The target is the ribonucleases P/MRP subunit Pop8-like domain-containing protein from Gymnopilus.

Target sequence: MTSESLSTNNHYLRFSIAPSTTSELSARKVISDALTESFGLTSASTNVDILWLSGDGSQCIVRCHKEDTAKLAGALASRTDSPRLTLQTESPFLPSLLSLGPSL

Starting nanobody, numbered sequentially along the chain: QVQLVESGGGVVQPGRSLRLSCAASGSISSIFNMGWYRQAPGKQRELVASILSRDGETNYADSVKGRFTISRDNSKNTMYLQMNSLKPEDTAVYYCYAYVLPPGISNVGDIPGYWGQGTQVTVSS

Here is the predicted structure of the unmutated complex.
């Protein structure tokens, strides 16, 4: 089996971050704390990859397993503490979260 | 700046294979994501396949899974789309694309995208 012959079981989410954080470690902690607060300690080990954090720290793109998408989004939406990660878009295809550049 | 040039299109019979190439020039070490879109006459452009530079993760449209394979040759700054078991429905102009992380401080909200000029693939008996 190769990854070329299967659709990925991953899902991609784009969040805005307010107030901005320039630390990937801080963003990971917010995600981990949110999952723990909503679903308990074992959910804090959910595999979440930060694929991109913008240079000003106001946005990030995150990858998780598709079955964890609702859990992650719900946990972050339930938080009232700073910083807030607010879901902007999500997709099983990463390019859907990105600008496409000039028209053809 | 990234410039993308496609090649390898042509006219083939159903069931045959083609290999598309996309040669990138410029700062390819900063590429975030690359892949292929296609557009058939009178239809909207659709994503075909993509590859993430960070770890090589691939994604495919359902219509091409098991038949098409995307790959990248980092030593030659070239991405490939191997297209096997071609069907008339695969007839389209195929465009390569790349999203490139900006140098220095990243811009809020945007990762710039670049397109090639397109290469025609026609599958007809």
């Amino acid at each position: 089996m190769t990854s070329e012959s299967l659709s990925t079981n991953n899902h991609y989410l784009r969040f805005s971050i307010a107030p901005s954080t320039t630390s990937e470690l801080s963003a990971r902690k917010v995600i981990s704390d949110a999952l723990t607060e909503s679903f308990g300690l074992t959910s804090a080990s959910t595999n979440v990859d930060i694929l991109w954090l913008s240079g000003d720290g106001s946005q990030c793109i995150v990858r998780c397993h598709k079955e964890d998408t609702a859990k992650l989004a719900g946990a972050l939406a339930s938080r009232t503490d700073s910083p807030r990660l607010t879901l902007q878009t999500e997709s099983p295809f990463l390019p859907s979260l990105l600008s496409l550049g000039p028209s053809l | 700046q990234v410039q993308l040039v496609e090649s390898g299109g042509g006219v083939v019979q159903p069931g045959r294979s083609l290999r598309l190439s996309c040669a990138a020039s410029g700062s390819i070490s900063s590429i975030f994501n690359m892949g292929w879109y296609r557009q058939a006459p009178g239809k909207q452009r659709e994503l075909v396949a993509s590859i993430l530079s960070r770890d090589g993760e691939t994604n495919y449209a359902d219509s091409v899974k098991g038949r098409f394979t995307i790959s990248r040759d980092n030593s030659k700054n070239t991405m490939y789309l191997q297209m096997n078991s071609l069907k008339p429905e695969d007839t389209a102009v195929y465009y390569c694309y790349a999203y490139v992380l900006p140098p220095g401080i990243s811009n809020v909200g945007d990762i710039p995208g670049y397109w090639g000029q397109g290469t025609q693939v026609t599958v007809s008996s």

All structures and effects described here are computed, and none comes from a binding measurement.

## Mutant 1

Does p.Asn33Leu/p.Arg54Lys loosen the binder's hold on the target?

Result: No, the predicted hold becomes firmer, and this mutant becomes the reference. In binder CDR1, Leu33 packs against target Leu94 and Pro95, which asparagine only grazed. In CDR2, Lys54 gives up arginine's hydrogen bond to the target Ile50 backbone and its packing on Leu51, but also avoids the like charge of target Arg28. Leucine plausibly suits the nonpolar patch, although the pose shifts and neither replacement is isolated.

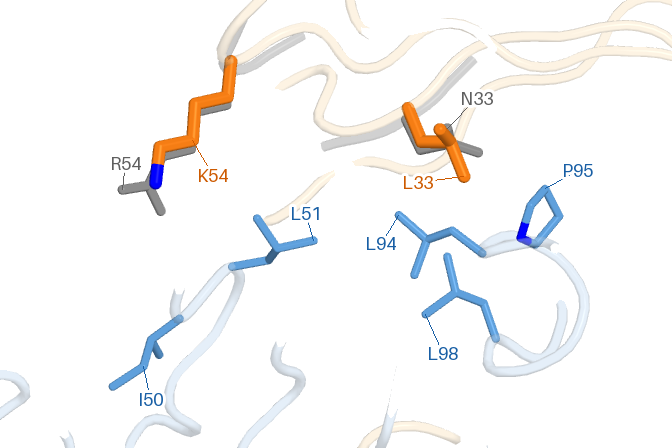
The p.Asn33Leu/p.Arg54Lys replacements, with old side chains gray, new ones orange, and target Ile50, Leu51, Leu94 and Pro95 blue. The close-ups each come from a single predicted structure, whose polar contacts are dashed; a bond that most other predictions lack is treated as absent in the text.

## Mutant 2

What is the binding outcome of p.Tyr99Val?

Result: A predicted reduction. Binder Tyr99, in CDR3, rests on target Leu98 and Ser99, whereas valine meets Leu98 and Leu100. New contacts elsewhere do not compensate, perhaps because a small branched side chain covers this surface less well than a ring.

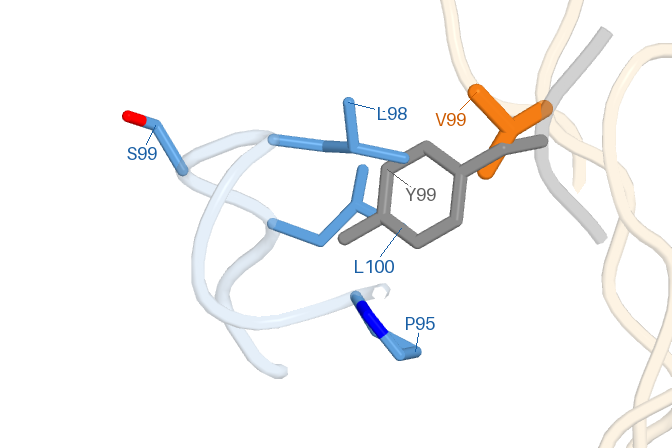
The p.Tyr99Val replacement beside target Leu98, Ser99 and Leu100.

## Mutant 3

True or false: p.Glu57Arg would outperform the reference.

Result: False, it is predicted to underperform badly, with no reliable bound arrangement. Binder Glu57, in CDR2, hydrogen-bonds to target Asn10 and Tyr12 and forms a salt bridge with Arg63. Reversing its charge probably turns that attraction into repulsion.

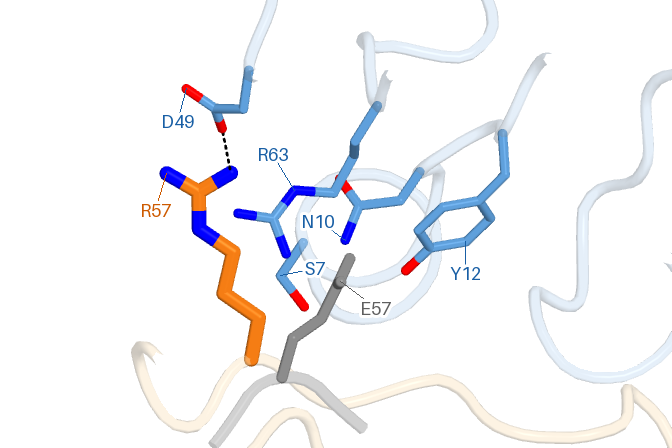
The p.Glu57Arg replacement near target Asn10, Tyr12 and Arg63.

## Mutant 4

Might p.Tyr99Thr be expected to bind more poorly?

Result: Yes, poorer binding is expected. Threonine trades target Leu98 and Ser99 for Leu100, while binder Phe32 and Ile111 lose their packing on target Leu51 and Trp52, respectively. Like valine, it may be too small to stand in for the ring.

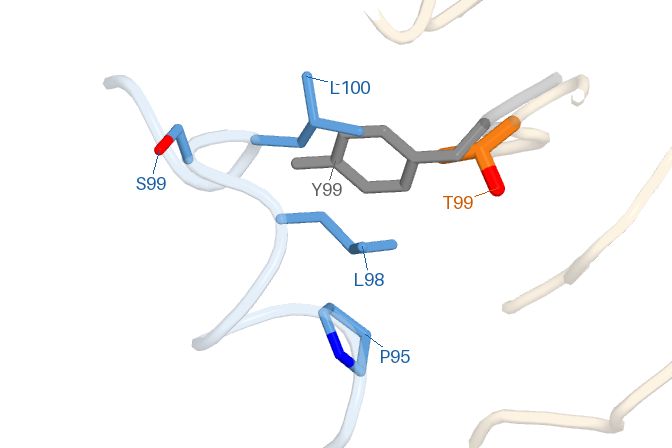
The p.Tyr99Thr replacement beside target Leu98, Ser99 and Leu100.

## Mutant 5

Would p.Tyr114Asn disrupt binding?

Result: Yes, predicted binding weakens. Neither residue at this CDR3 position touches the target consistently, and the binder even gains packing elsewhere, so the contacts do not explain the loss.

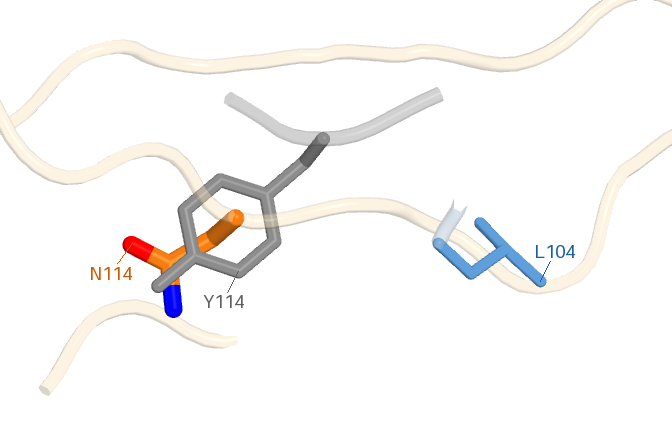
The p.Tyr114Asn replacement with target Leu104.

## Mutant 6

Does p.Phe32Met/p.Lys54Asn/p.Leu101Thr reduce the hold on the target?

Result: Yes, the predicted hold drops sharply, and no dependable pose emerges. In the reference, binder Phe32 (CDR1) lies against target Leu51 and Leu94, binder Leu101 (CDR3) lies against target Trp52, and binder Lys54 makes little contact. Lost nonpolar packing is a likely cause, but the replacements cannot be separated.

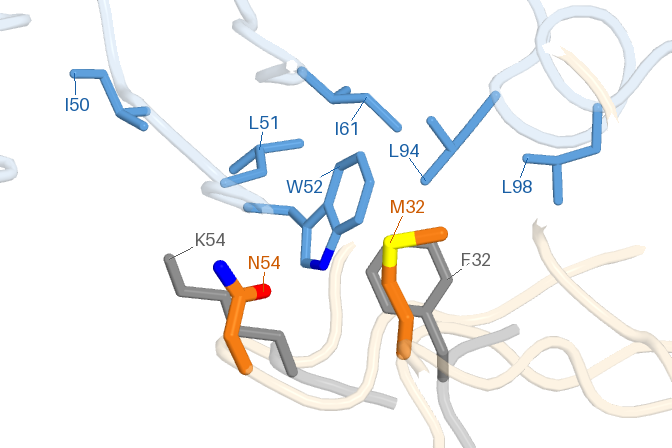
The p.Phe32Met/p.Lys54Asn replacements near target Ile50, Leu51 and Leu94.

## Mutant 7

How does binding respond to p.Lys54Arg/p.Val108Ala/p.Ile111Phe?

Result: With a predicted improvement, making this the new reference. Restored binder Arg54 regains its contacts with target Ile50 and Leu51 and forms a salt bridge with Glu24. In CDR3, Ala108 gives up valine's packing on target Arg14, Trp52 and Leu98. Binder Phe111 keeps isoleucine's contact with target Trp52, reaches Ile61 and Leu98, and adds a backbone hydrogen bond with Leu98. The smaller alanine may make room for the ring, but credit belongs to the set.

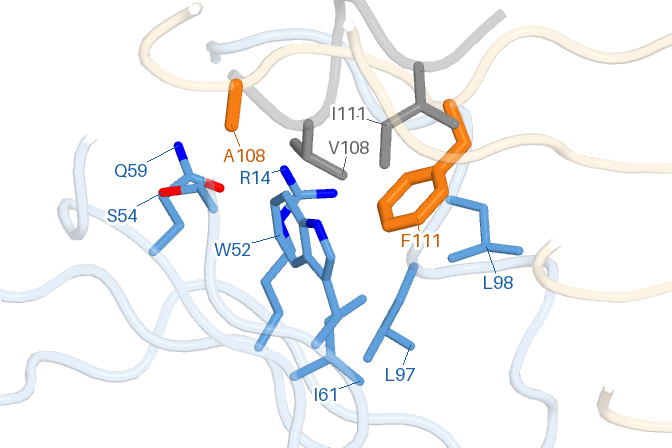
The p.Val108Ala/p.Ile111Phe replacements among target Arg14, Trp52, Ile61 and Leu98.

## Mutant 8

True or false: p.Gly104Arg would beat the reference.

Result: False, the two are predicted to roughly tie, and the reference stays. Either residue at this CDR3 position merely brushes target Gly55 and Asp56, so the added charge finds no firm partner. Elsewhere, binder Arg54 loses its salt bridge while binder Tyr97 gains packing on target Pro95.

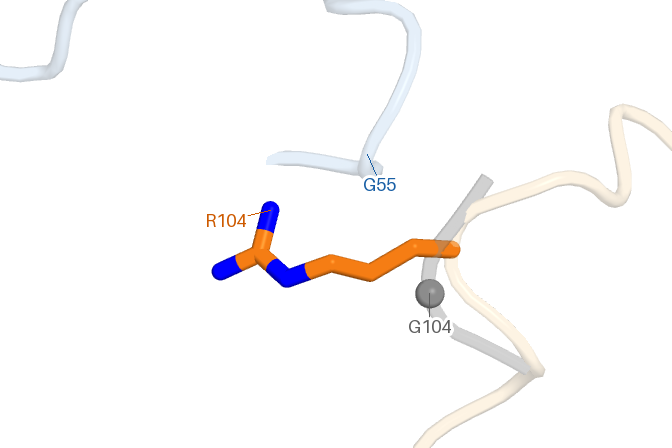
The p.Gly104Arg replacement beside target Gly55.

## Mutant 9

Should p.Phe32Leu/p.Phe111Trp be expected to bind less well?

Result: Yes, far poorer binding is expected, with no credible pose. Between them, the two binder phenylalanines cover target Leu51, Trp52, Ile61, Leu94 and Leu98. Both replacements remain hydrophobic, which suggests that shape matters at one or both positions.

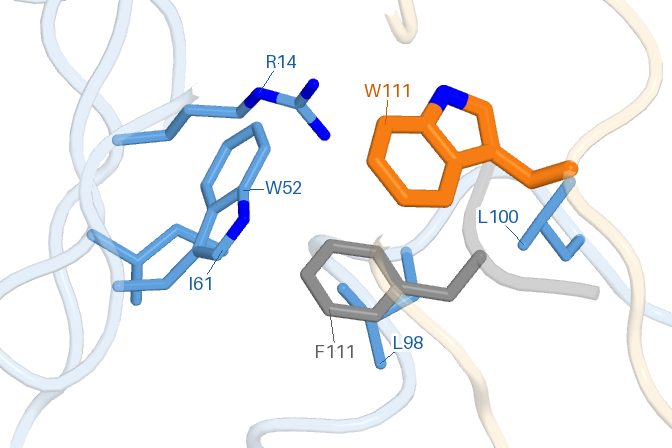
The p.Phe111Trp replacement among target Trp52, Ile61 and Leu98.

## Mutant 10

Would p.Tyr97Asp disturb binding?

Result: No, it enhances predicted binding and becomes the reference. Binder Tyr97, at the base of CDR3, only skims target Pro95, and aspartate makes no lasting contact. The pose shifts: binder Tyr37 meets target Phe93, binder Tyr99 meets target Pro95, and binder Tyr60 forms a backbone hydrogen bond with target Ser7. Binder Phe32 and Leu47 lose some packing. The benefit seems indirect, perhaps arising from this reseating.

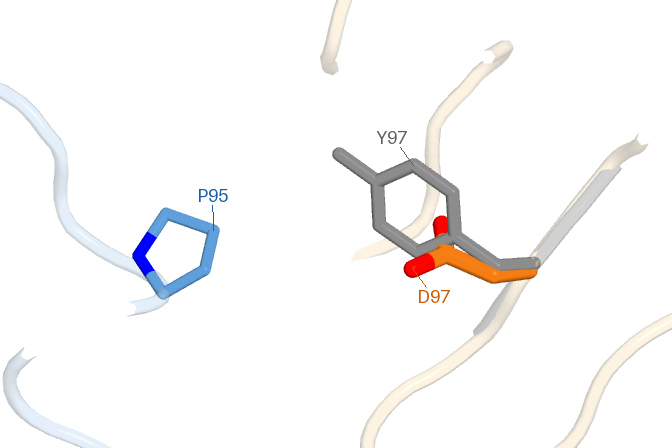
The p.Tyr97Asp replacement near target Pro95.

## Mutant 11

Does p.Asp55Tyr/p.Asn107Thr/p.Phe111Asp weaken the hold?

Result: Yes, the predicted hold is greatly reduced, and the binder finds no trustworthy placement. The mutant removes the salt bridge from binder Asp55 (CDR2) to target Arg63 and puts a charge where binder Phe111 fills a hydrophobic site. Either could be costly, whereas binder Asn107 (CDR3) has little contact to lose.

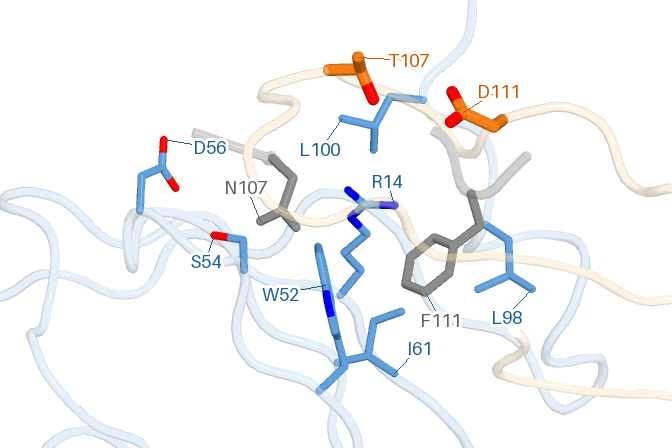
The p.Asn107Thr/p.Phe111Asp replacements, laid onto the earlier pose, with target Trp52, Ser54, Ile61 and Leu98.

## Mutant 12

What does p.Ser50Gln/p.Ser106Asn do to binding?

Result: No meaningful shift is predicted, so neither replacement is kept. In CDR2, Gln50 reaches target Pro95 where serine had no steady partner. In CDR3, Asn106 loses serine's faint touch on target Asp56. New hydrogen bonds from the binder framework to target Thr2 and Ser5 bring no net advantage.

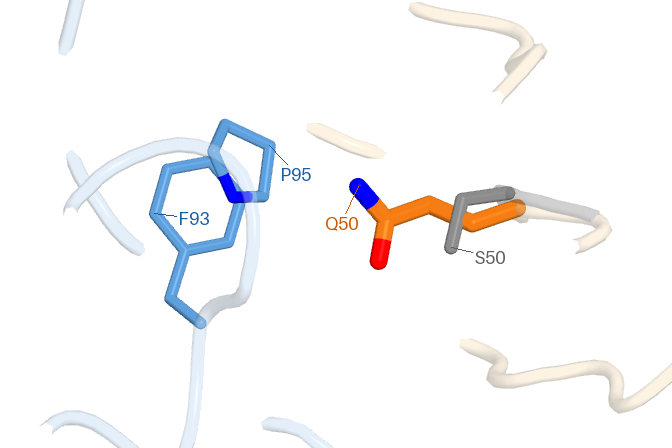
The p.Ser50Gln replacement beside target Phe93 and Pro95.

## Mutant 13

True or false: p.Leu33Lys/p.Ala108Thr/p.Phe111Leu would surpass the reference.

Result: False, it is predicted to fall far short, without a convincing pose. Binder Lys33 would bring a charge to target Leu94 and Pro95, and binder Leu111 lacks the ring that spans target Trp52, Ile61 and Leu98. Threonine also adds bulk where binder Ala108 meets target Arg14 and Gln59. Any of these could contribute.

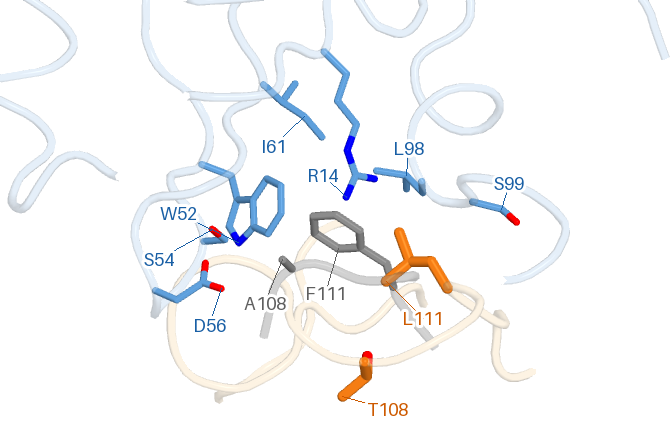
The p.Ala108Thr/p.Phe111Leu replacements, laid onto the earlier pose, with target Arg14, Trp52, Ile61 and Leu98.

## Mutant 14

Might p.Tyr99Asp/p.Ser106Arg bind more poorly?

Result: Yes, much poorer binding is expected, and the pose becomes uncertain. Binder Tyr99 now packs against target Pro95 and Leu98, a nonpolar surface ill suited to aspartate. Binder Ser106 hardly touches the target, making position 99 the likelier, though unproven, cause.

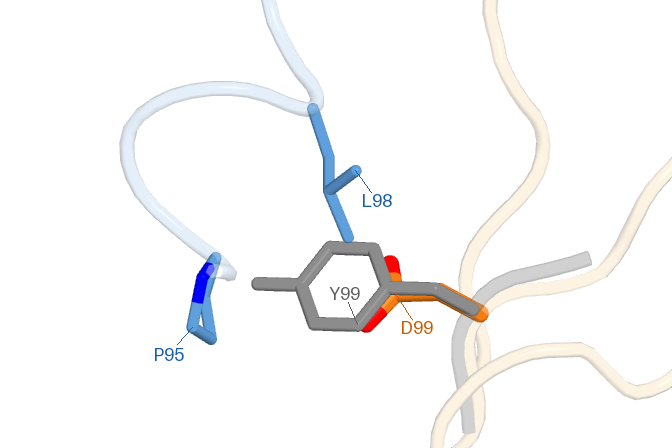
The p.Tyr99Asp replacement, laid onto the earlier pose, with target Pro95 and Leu98.

## Mutant 15

Would p.Asn107Val disrupt binding?

Result: No, predicted binding looks undisturbed, and the reference stands. Binder Asn107 grazes target Ser54 and Gly55, and valine grazes Asp56. Such a peripheral position apparently accepts either chemistry.

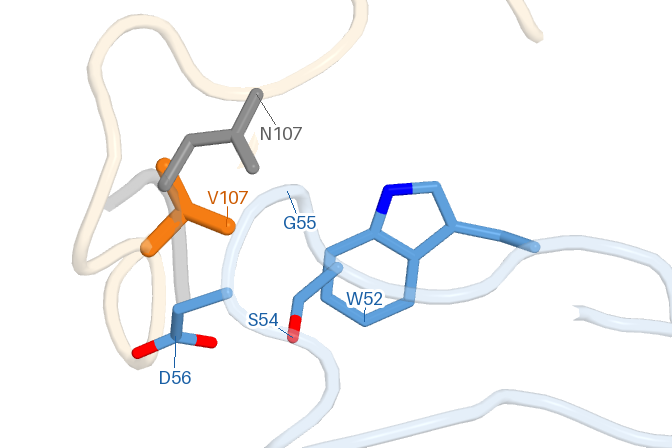
The p.Asn107Val replacement near target Ser54, Gly55 and Asp56.

## Mutant 16

Does p.Phe32Ile/p.Asp55Ile/p.Tyr99Asp lessen the hold on the target?

Result: Yes, the predicted hold falls steeply, leaving no reliable pose. The binder loses the rings that cover target Leu51, Trp52, Pro95 and Leu98, along with one salt bridge to Arg63. Their separate costs are unknown.

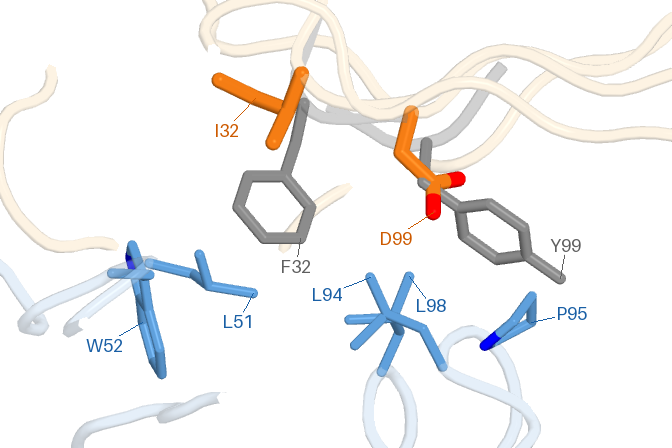
The p.Phe32Ile/p.Tyr99Asp replacements, laid onto the earlier pose, with target Leu51, Trp52, Pro95 and Leu98.

## Mutant 17

What is the binding outcome of p.Tyr99Phe?

Result: No meaningful shift is predicted, and tyrosine stays. Phenylalanine packs against target Pro95 and Leu98 just as tyrosine does. Together with the earlier losses for valine and threonine, this suggests that the ring matters and the hydroxyl is dispensable.

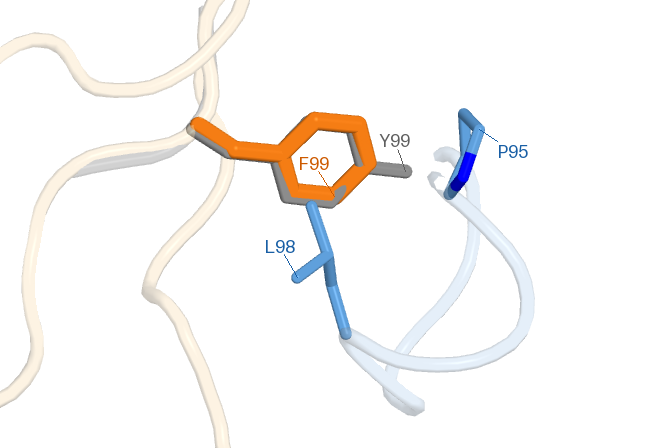
The p.Tyr99Phe replacement beside target Pro95 and Leu98.

## What the target wants

The best design is mutant 10, which carries p.Asn33Leu/p.Tyr97Asp/p.Val108Ala/p.Ile111Phe and is predicted to bind far better than the starting nanobody.

Final sequence: QVQLVESGGGVVQPGRSLRLSCAASGSISSIFLMGWYRQAPGKQRELVASILSRDGETNYADSVKGRFTISRDNSKNTMYLQMNSLKPEDTAVYYCDAYVLPPGISNAGDFPGYWGQGTQVTVSS

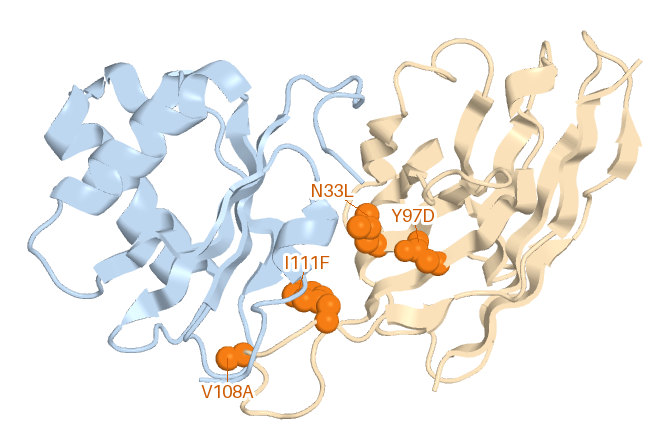
The final complex, with the target pale blue, the binder pale orange and side chains that differ from the start as orange spheres.

The predictions favor nonpolar cover over target Leu51, Trp52, Ile61, Leu94, Pro95 and Leu98. The binder supplies it with an aromatic ring at 99, along with Phe32, Leu33 and Phe111, three positions tested only in combinations. They also favor acidic binder residues facing target Arg63: Glu57 most clearly, and probably Asp55. Binder Arg54, paired with target Glu24, and a small Ala108 suit the final arrangement, and aspartate is preferred to tyrosine at 97 despite making no steady contact.

The predictions argue against a positive charge at binder position 57, small side chains at 99 and asparagine at 114. Every combination that put a charge on the hydrophobic patch or replaced Phe32 also fared badly. The replacements tried at binder positions 50, 104, 106 and 107 offer no predicted gain.